Antibody variants against the flagellar secretion chaperone FliS

The surface this antibody covered was a helical patch on FliS, a flagellar secretion chaperone from Desulfovibrionales. Leucines, a phenylalanine and a methionine gave the patch a hydrophobic stretch, accompanied by charged glutamate, arginine and lysine side chains. All the structures and binding effects we will go through were predicted by computation, and none was measured.

The target sequence was: MYSNAARAYFSTKVNTTSQEELVVMLFEAAIKFLEQAKIKIEEKDYQEKGNAISKTLDIIAELDSSLNTERGGEVAQNLHALYQFCQSRLLMANLKMDVQIIDEVIGMLKEVGSAFAEVIQSQKLK

The starting antibody Fv was: VH: QVQLVQSGAEVKKPGASVKVSCKAFGYNFTGYYIHWVRQAPGQGLEWVGWISRSGDYTRYAQKFQGRVTMTRDTSISTAYMELSRLRSDDTAVYYCARTPLGPPFGMESWGQGTMVTVSS VL: DIQMTQSPSSVSASVGDRVTIACQASQYVDSYLNWYQQRPGKAPQLLIYAASKLQSGVPSRFSGSGSGTDFTLTINSLQPEDFATYYCQQSSYYPSTFGGGTKLEIK

Predicted starting complex, target first:
Amino acid sequence: MYSNAARAYFSTKVNTTSQEELVVMLFEAAIKFLEQAKIKIEEKDYQEKGNAISKTLDIIAELDSSLNTERGGEVAQNLHALYQFCQSRLLMANLKMDVQIIDEVIGMLKEVGSAFAEVIQSQKLK
Amino acid sequence: QVQLVQSGAEVKKPGASVKVSCKAFGYNFTGYYIHWVRQAPGQGLEWVGWISRSGDYTRYAQKFQGRVTMTRDTSISTAYMELSRLRSDDTAVYYCARTPLGPPFGMESWGQGTMVTVSS
Amino acid sequence: DIQMTQSPSSVSASVGDRVTIACQASQYVDSYLNWYQQRPGKAPQLLIYAASKLQSGVPSRFSGSGSGTDFTLTINSLQPEDFATYYCQQSSYYPSTFGGGTKLEIK
């Protein structure tokens, strides 16, 4: 479902990680960068805030571009809509330095990431 | 067939609490958010809040913050809304509804509604 | 909070007519605008999401348009079952808010 760009992003760890685990690691990385962006806003380090948001946008764009909306049905279409929403909100948060918008996106990414993790765990137990 | 079935009508006195249930059928309950929306007699729709698919996150409209608690129990595919310190202007039909993975989606399936009447 | 203003508040029309209902947001809400139909004594039903996307199972005579702050629901060739109240709802910002409703009555 998702591309090799996740592998390139985590190049030092990729050789032993399944594709599903790489997706979870991408969500975790995006969340970590957004937590950093919040800290950088509070510190008034606007360059590093911009870097953190930009890295998150790169991850979301990769997740979005890797979706097969023709084969993935309603779930893939819903994920695409969510990723577009998150990108739009992060662009606004970057312009307005709005921590509340960043928290909203973190919550959404955590919910999607946990859904993937639950599917992975369910498959391994069965 | 997706279906949300709510608990029956309630009559309460001011100051009491009410807990409305919403039982899900026909879909993977843990894949969707549950929203609560109310409608006072003869009035429009008012969003109360949501609980996330995992149940770890809730969001409430400010006017209900501190008086509402939303929970879910995945073992019985049921969501709950509890509203405390009731007053007469809480008299309304309370609906549950589901959305997919996040807040930008429309509420695609609704329960039948639960009338909550608050009177002296 | 974002106010959603619907117009008209009521409209009388005949079967076969074309009706448009307007919804205006007090702030930019992008395309995150939904339309619902509520028949008397029933729960609302989703018609349109993301401003213009038709919900599965909804007849093609319903359509939505707009972005930003100004949105329209159009019903072509009204049918008897379309006489109901219609609500818009922005889902872009919290709290999510609904318009005041438009009651569509048979003439």

HC and LC mark the antibody's heavy and light chains, and numbering runs sequentially along each chain. In the starting model, HC S52, R53, S54 and Y57 of CDR-H2 gathered around target E111, joined by HC Y33 of CDR-H1. CDR-H3 lay across target N78, L79, A81, L82, F85 and M108, while the light chain met target F85 and R89. Each mutant was made from the running best and compared with it, beginning with this design.

1. The first mutant combined HC F105A with LC S92G and was predicted to be neutral. HC F105 in CDR-H3 had rested against target N78, A81 and L82, whereas alanine kept no steady contact. LC S92 in CDR-L3 had hydrogen-bonded to target R89, whereas glycine only brushed target F85. Neither original side chain seemed essential, although the two effects could have offset each other. The starting design remained the running best.

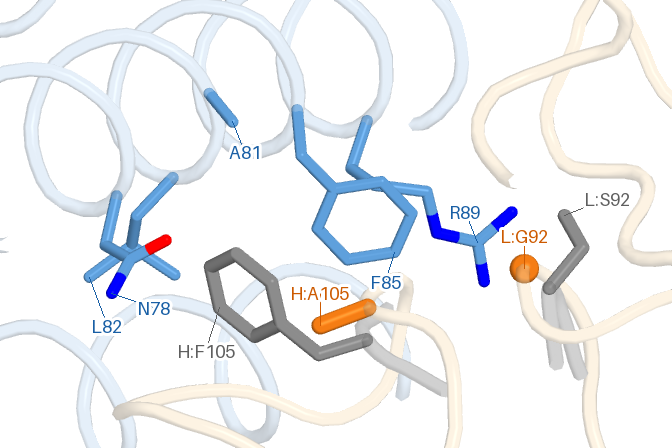
LC S92G and HC F105A, with old side chains in gray, new ones in orange, and target N78, A81, L82, F85 and R89 in blue. Throughout, dashed lines are the polar contacts of just the one model drawn; the text goes by what most predictions agree on, which may be fewer bonds.

2. With HC R53K and LC D30H, predicted binding was much weaker. HC R53 had formed salt bridges with target E111 and E118, hydrogen-bonded to target E111 and S114, and touched target A115. LC D30 in CDR-L1 had only grazed target S88. The mutant could not be placed reliably on FliS, so its contacts were unknown. Keeping a positive charge at HC 53 did not protect this pair, but either change could have been responsible.

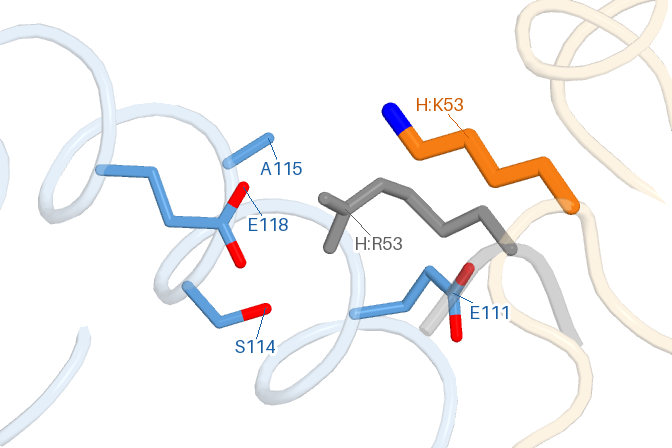
HC R53K beside target E111, S114, A115 and E118.

3. HC L101V together with LC Y93D was expected to hurt badly. HC L101 in CDR-H3 had leaned on target L79, and LC Y93 in CDR-L3 on target R89. No dependable complex emerged for the mutant. Valine has less reach than leucine, and aspartate, although opposite in charge to arginine, lacks a broad ring to lay against it. Lost packing at either site was a plausible cause.

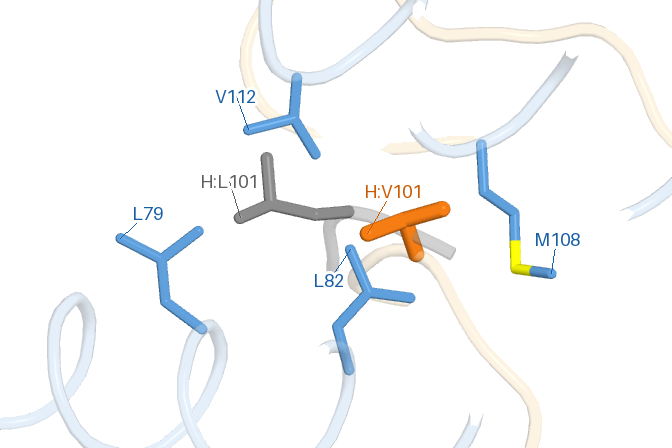
HC L101V, laid onto the earlier design's pose, with target L79, L82, M108 and V112.

4. Pairing HC R53E with HC F105W was predicted to be strongly deleterious. The first change put a negative charge where arginine had paired with target E111 and E118, and the second enlarged the ring beside target N78, A81 and L82. Repulsion or crowding might have been at work, but the mutant's placement was too uncertain to tell.

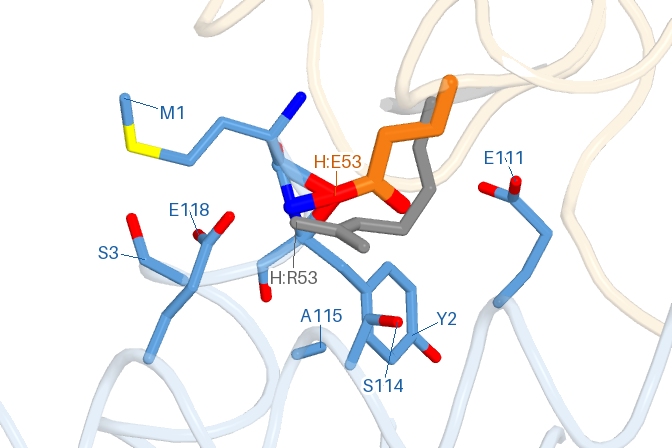
HC R53E, shown with target residues including E111, S114, A115 and E118.

5. HC Y57L and HC P103R were jointly predicted to weaken binding. HC Y57 had lain against target K110 and E111, and HC P103 in CDR-H3 against target M108. The new contacts could not be established. Leucine offered less surface than the aromatic ring, while arginine brought a long, charged side chain to a nonpolar contact and removed proline's restraint on the loop. Any of these could have contributed.

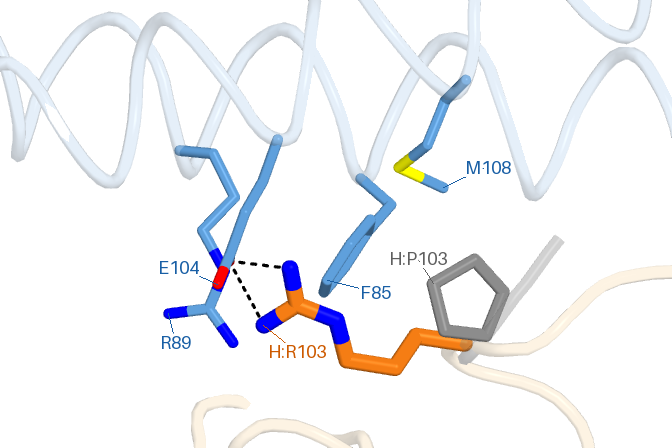
HC P103R in view of target F85, R89, E104 and M108.

6. The single change HC S54R made predicted binding far weaker. The serine had hydrogen-bonded to target E111 through both its backbone and its hydroxyl, and the mutant had no well-defined position on the target. Arginine near a glutamate sounds attractive, but the likely lesson was that this site suited a short hydrogen-bond donor, and opposite charge could not make up for a poor fit.

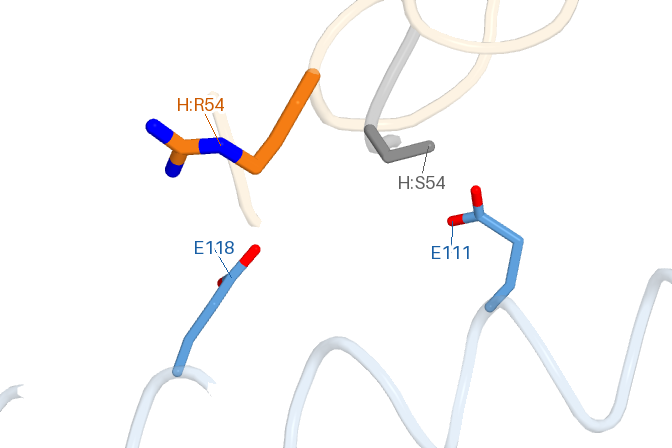
HC S54R with target E111 and E118.

7. LC S92W was predicted to strengthen binding greatly. Where serine had hydrogen-bonded to target R89, tryptophan spread across target F85, S88 and R89. Its large, flat ring suits both an aromatic neighbor and the long side chain of arginine, and the extra buried surface probably outweighed the lost polar contacts. Elsewhere, HC Y33 eased away from target E111. This mutant became the running best, and LC W92 was carried forward.

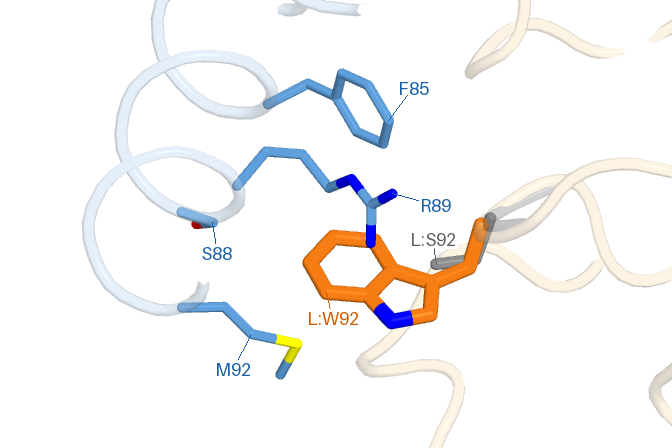
LC S92W alongside target F85, S88, R89 and M92.

8. HC Y33F was predicted to weaken binding greatly. In the running best, this CDR-H1 tyrosine made only glancing contact with target E111, yet removing its hydroxyl left no trustworthy model of the complex. The contacts did not explain so large an effect. The hydroxyl may have helped organize the neighboring loops, though that was only a guess.

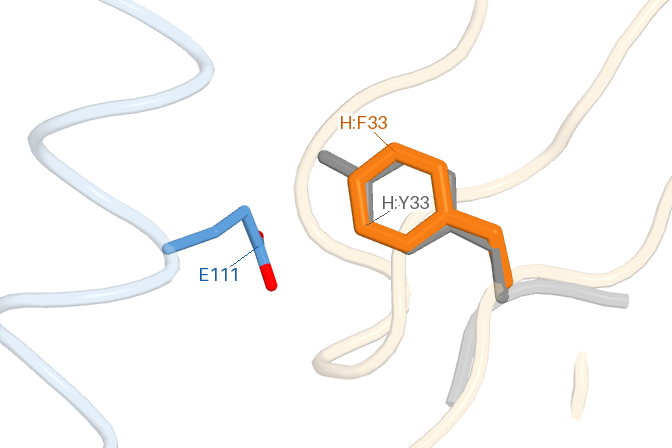
HC Y33F and target E111.

9. For HC R53Y combined with LC W92D, predicted binding was far weaker. Tyrosine could not reproduce the arginine's salt bridges to target E111 and E118, and aspartate removed the ring that had covered target F85, S88 and R89. The mutant's binding geometry was unresolved. Given mutant 7, losing the tryptophan was a reasonable suspect, but its share could not be separated out.

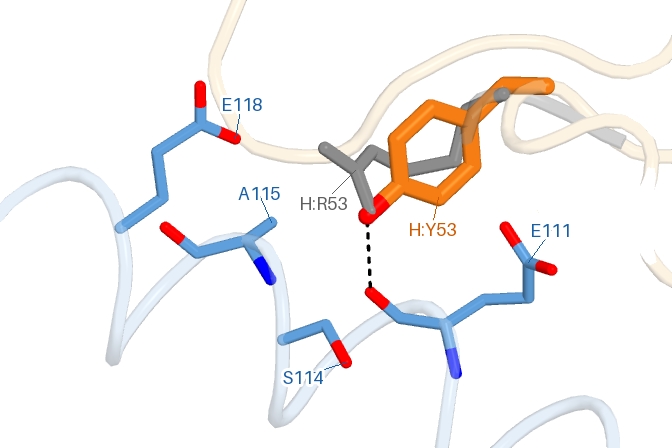
HC R53Y near target E111, S114, A115 and E118.

10. HC R53V with HC P103Y was expected to hurt. Valine only skimmed target E111, and the tyrosine settled against target A81, where proline had met target M108. The antibody shifted on the target as well. HC S52 lost its packing with target E111 and HC P104 its packing with target L82, although HC D56 also left the like charge of target E111. The cost may have come from this wider rearrangement, which either change could have triggered.

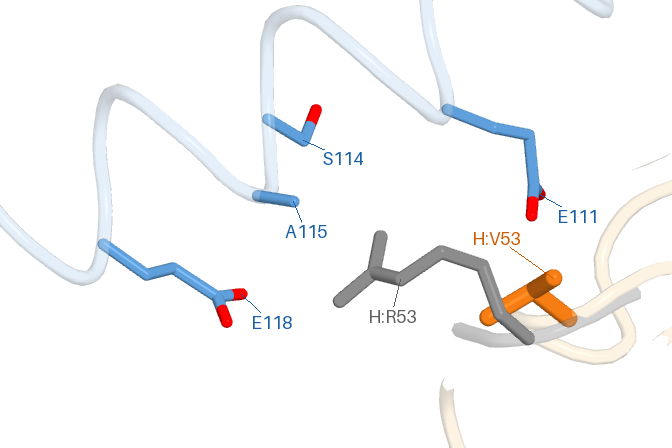
HC R53V shown with target E111, S114, A115 and E118.

11. LC Y94R left predicted binding about the same. The tyrosine in CDR-L3 had made only faint contact with target E104. Arginine formed a salt bridge with that glutamate, but it also came close to the positive charge of target R89. Attraction and repulsion plausibly cancelled, a reminder to look at all the neighbors of a new charge. The change was not kept.

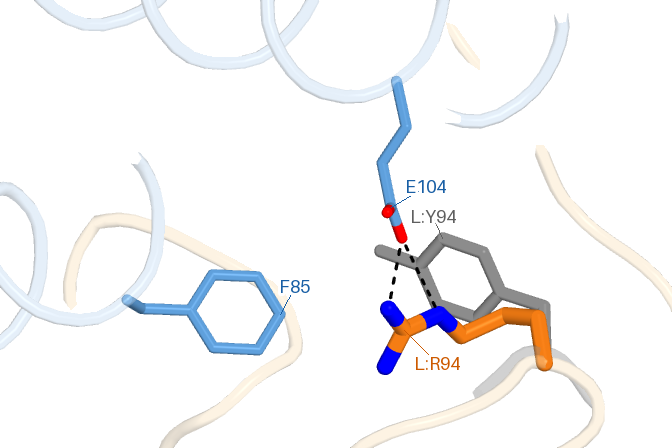
LC Y94R with target F85 and E104.

12. HC S52K was predicted to be highly deleterious. This CDR-H2 serine had sat snugly against target E111 and hydrogen-bonded to it, and with lysine the antibody could not be positioned with any certainty. As at HC 54, a long, positive side chain seemed a poor substitute for a small hydroxyl, probably because there was little room so close to the glutamate.

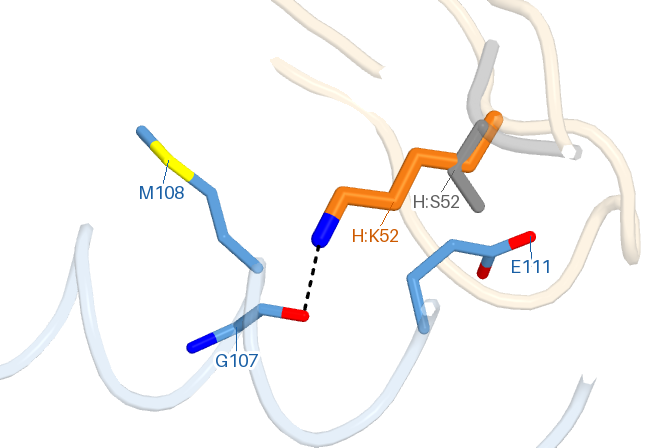
HC S52K beside target G107, M108 and E111.

13. HC P104F together with LC D30E was expected to help. The proline in CDR-H3 had touched target L82 and F85, and phenylalanine kept those contacts while reaching target A81 and M108. Its neighbor HC F105 gave up contact with target L82. LC D30 had grazed target S88, while the glutamate made no lasting contact. Fuller coverage of the hydrophobic stretch was a plausible explanation, though neither change was tested alone. Both entered the new running best.

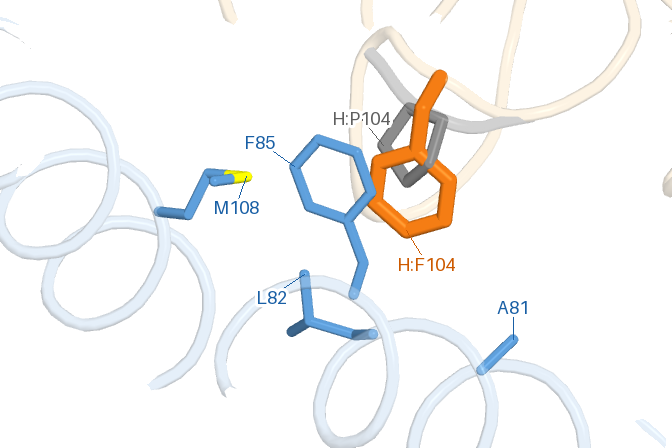
HC P104F among target A81, L82, F85 and M108.

14. With HC R53P and LC Y94S, predicted binding was stronger. Proline rested against target E111, giving up the arginine's hydrogen bonds and its salt bridges to target E111 and E118. LC Y94 had lightly touched target R89 and E104, and serine kept only the faint contact with E104. These contacts did not account for the gain. Proline may have steadied CDR-H2, or the smaller serine may have eased the fit of CDR-L3. Either way, the arginine's network was dispensable here, so its loss alone was a doubtful explanation for the earlier HC 53 mutants, each of which carried another change. Both changes were carried forward.

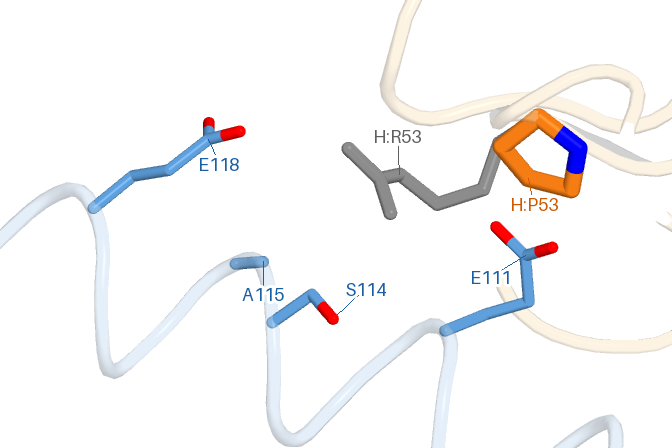
HC R53P alongside target E111, S114, A115 and E118.

15. LC Y32W was expected to hurt substantially. The tyrosine in CDR-L1 had lain against target F85, and tryptophan kept that contact while adding target A81. Nothing in those contacts explained the loss, although the larger ring might have crowded LC W92 or HC F104, which also met target F85. The running best stayed as it was.

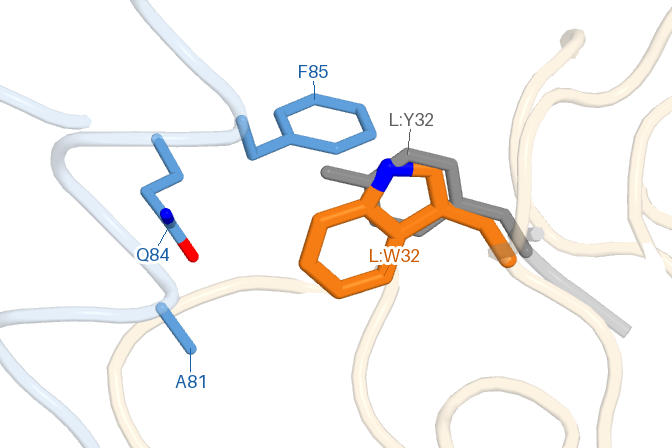
LC Y32W with target A81, Q84 and F85.

The best design overall was mutant 14, which carried HC R53P and P104F together with LC D30E, S92W and Y94S. Its interface was modelled with confidence, and its predicted binding was far stronger than that of the starting design.

Its sequence was: VH: QVQLVQSGAEVKKPGASVKVSCKAFGYNFTGYYIHWVRQAPGQGLEWVGWISPSGDYTRYAQKFQGRVTMTRDTSISTAYMELSRLRSDDTAVYYCARTPLGPFFGMESWGQGTMVTVSS VL: DIQMTQSPSSVSASVGDRVTIACQASQYVESYLNWYQQRPGKAPQLLIYAASKLQSGVPSRFSGSGSGTDFTLTINSLQPEDFATYYCQQSWYSPSTFGGGTKLEIK

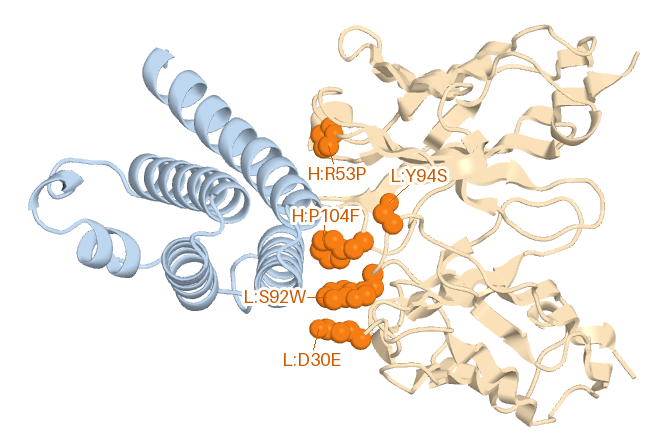
The whole final complex, with FliS in pale blue, the antibody in pale orange, and side chains that differ from the start as orange spheres.

So what did this target want from a binder? Around target E111, the predictions favored small hydrogen-bonding side chains at HC 52 and HC 54, with tyrosine retained at HC 33. HC P53 and Y57 rested against the same glutamate in the best design, and HC 53 did not need a positive charge. HC R59 supplied a salt bridge to target E104, though that position was never varied.

Across the hydrophobic stretch, the predictions favored nonpolar and aromatic side chains of suitable size. The clearest case was tryptophan at LC 92, which in the best design covered target F85, S88, R89 and M92. Phenylalanine at HC 104, leucine at HC 101, proline at HC 103 and tyrosine at LC 93 also belonged to the favored interface, although the evidence for each came from paired changes. HC 105 and LC 94 appeared more tolerant.

The predictions argued against replacing the serines at HC 52 and HC 54 with long, positive side chains, removing the hydroxyl of HC Y33, or enlarging LC Y32 to tryptophan. On this surface, they seemed to favor a close fit over simply adding opposite charge or bulk.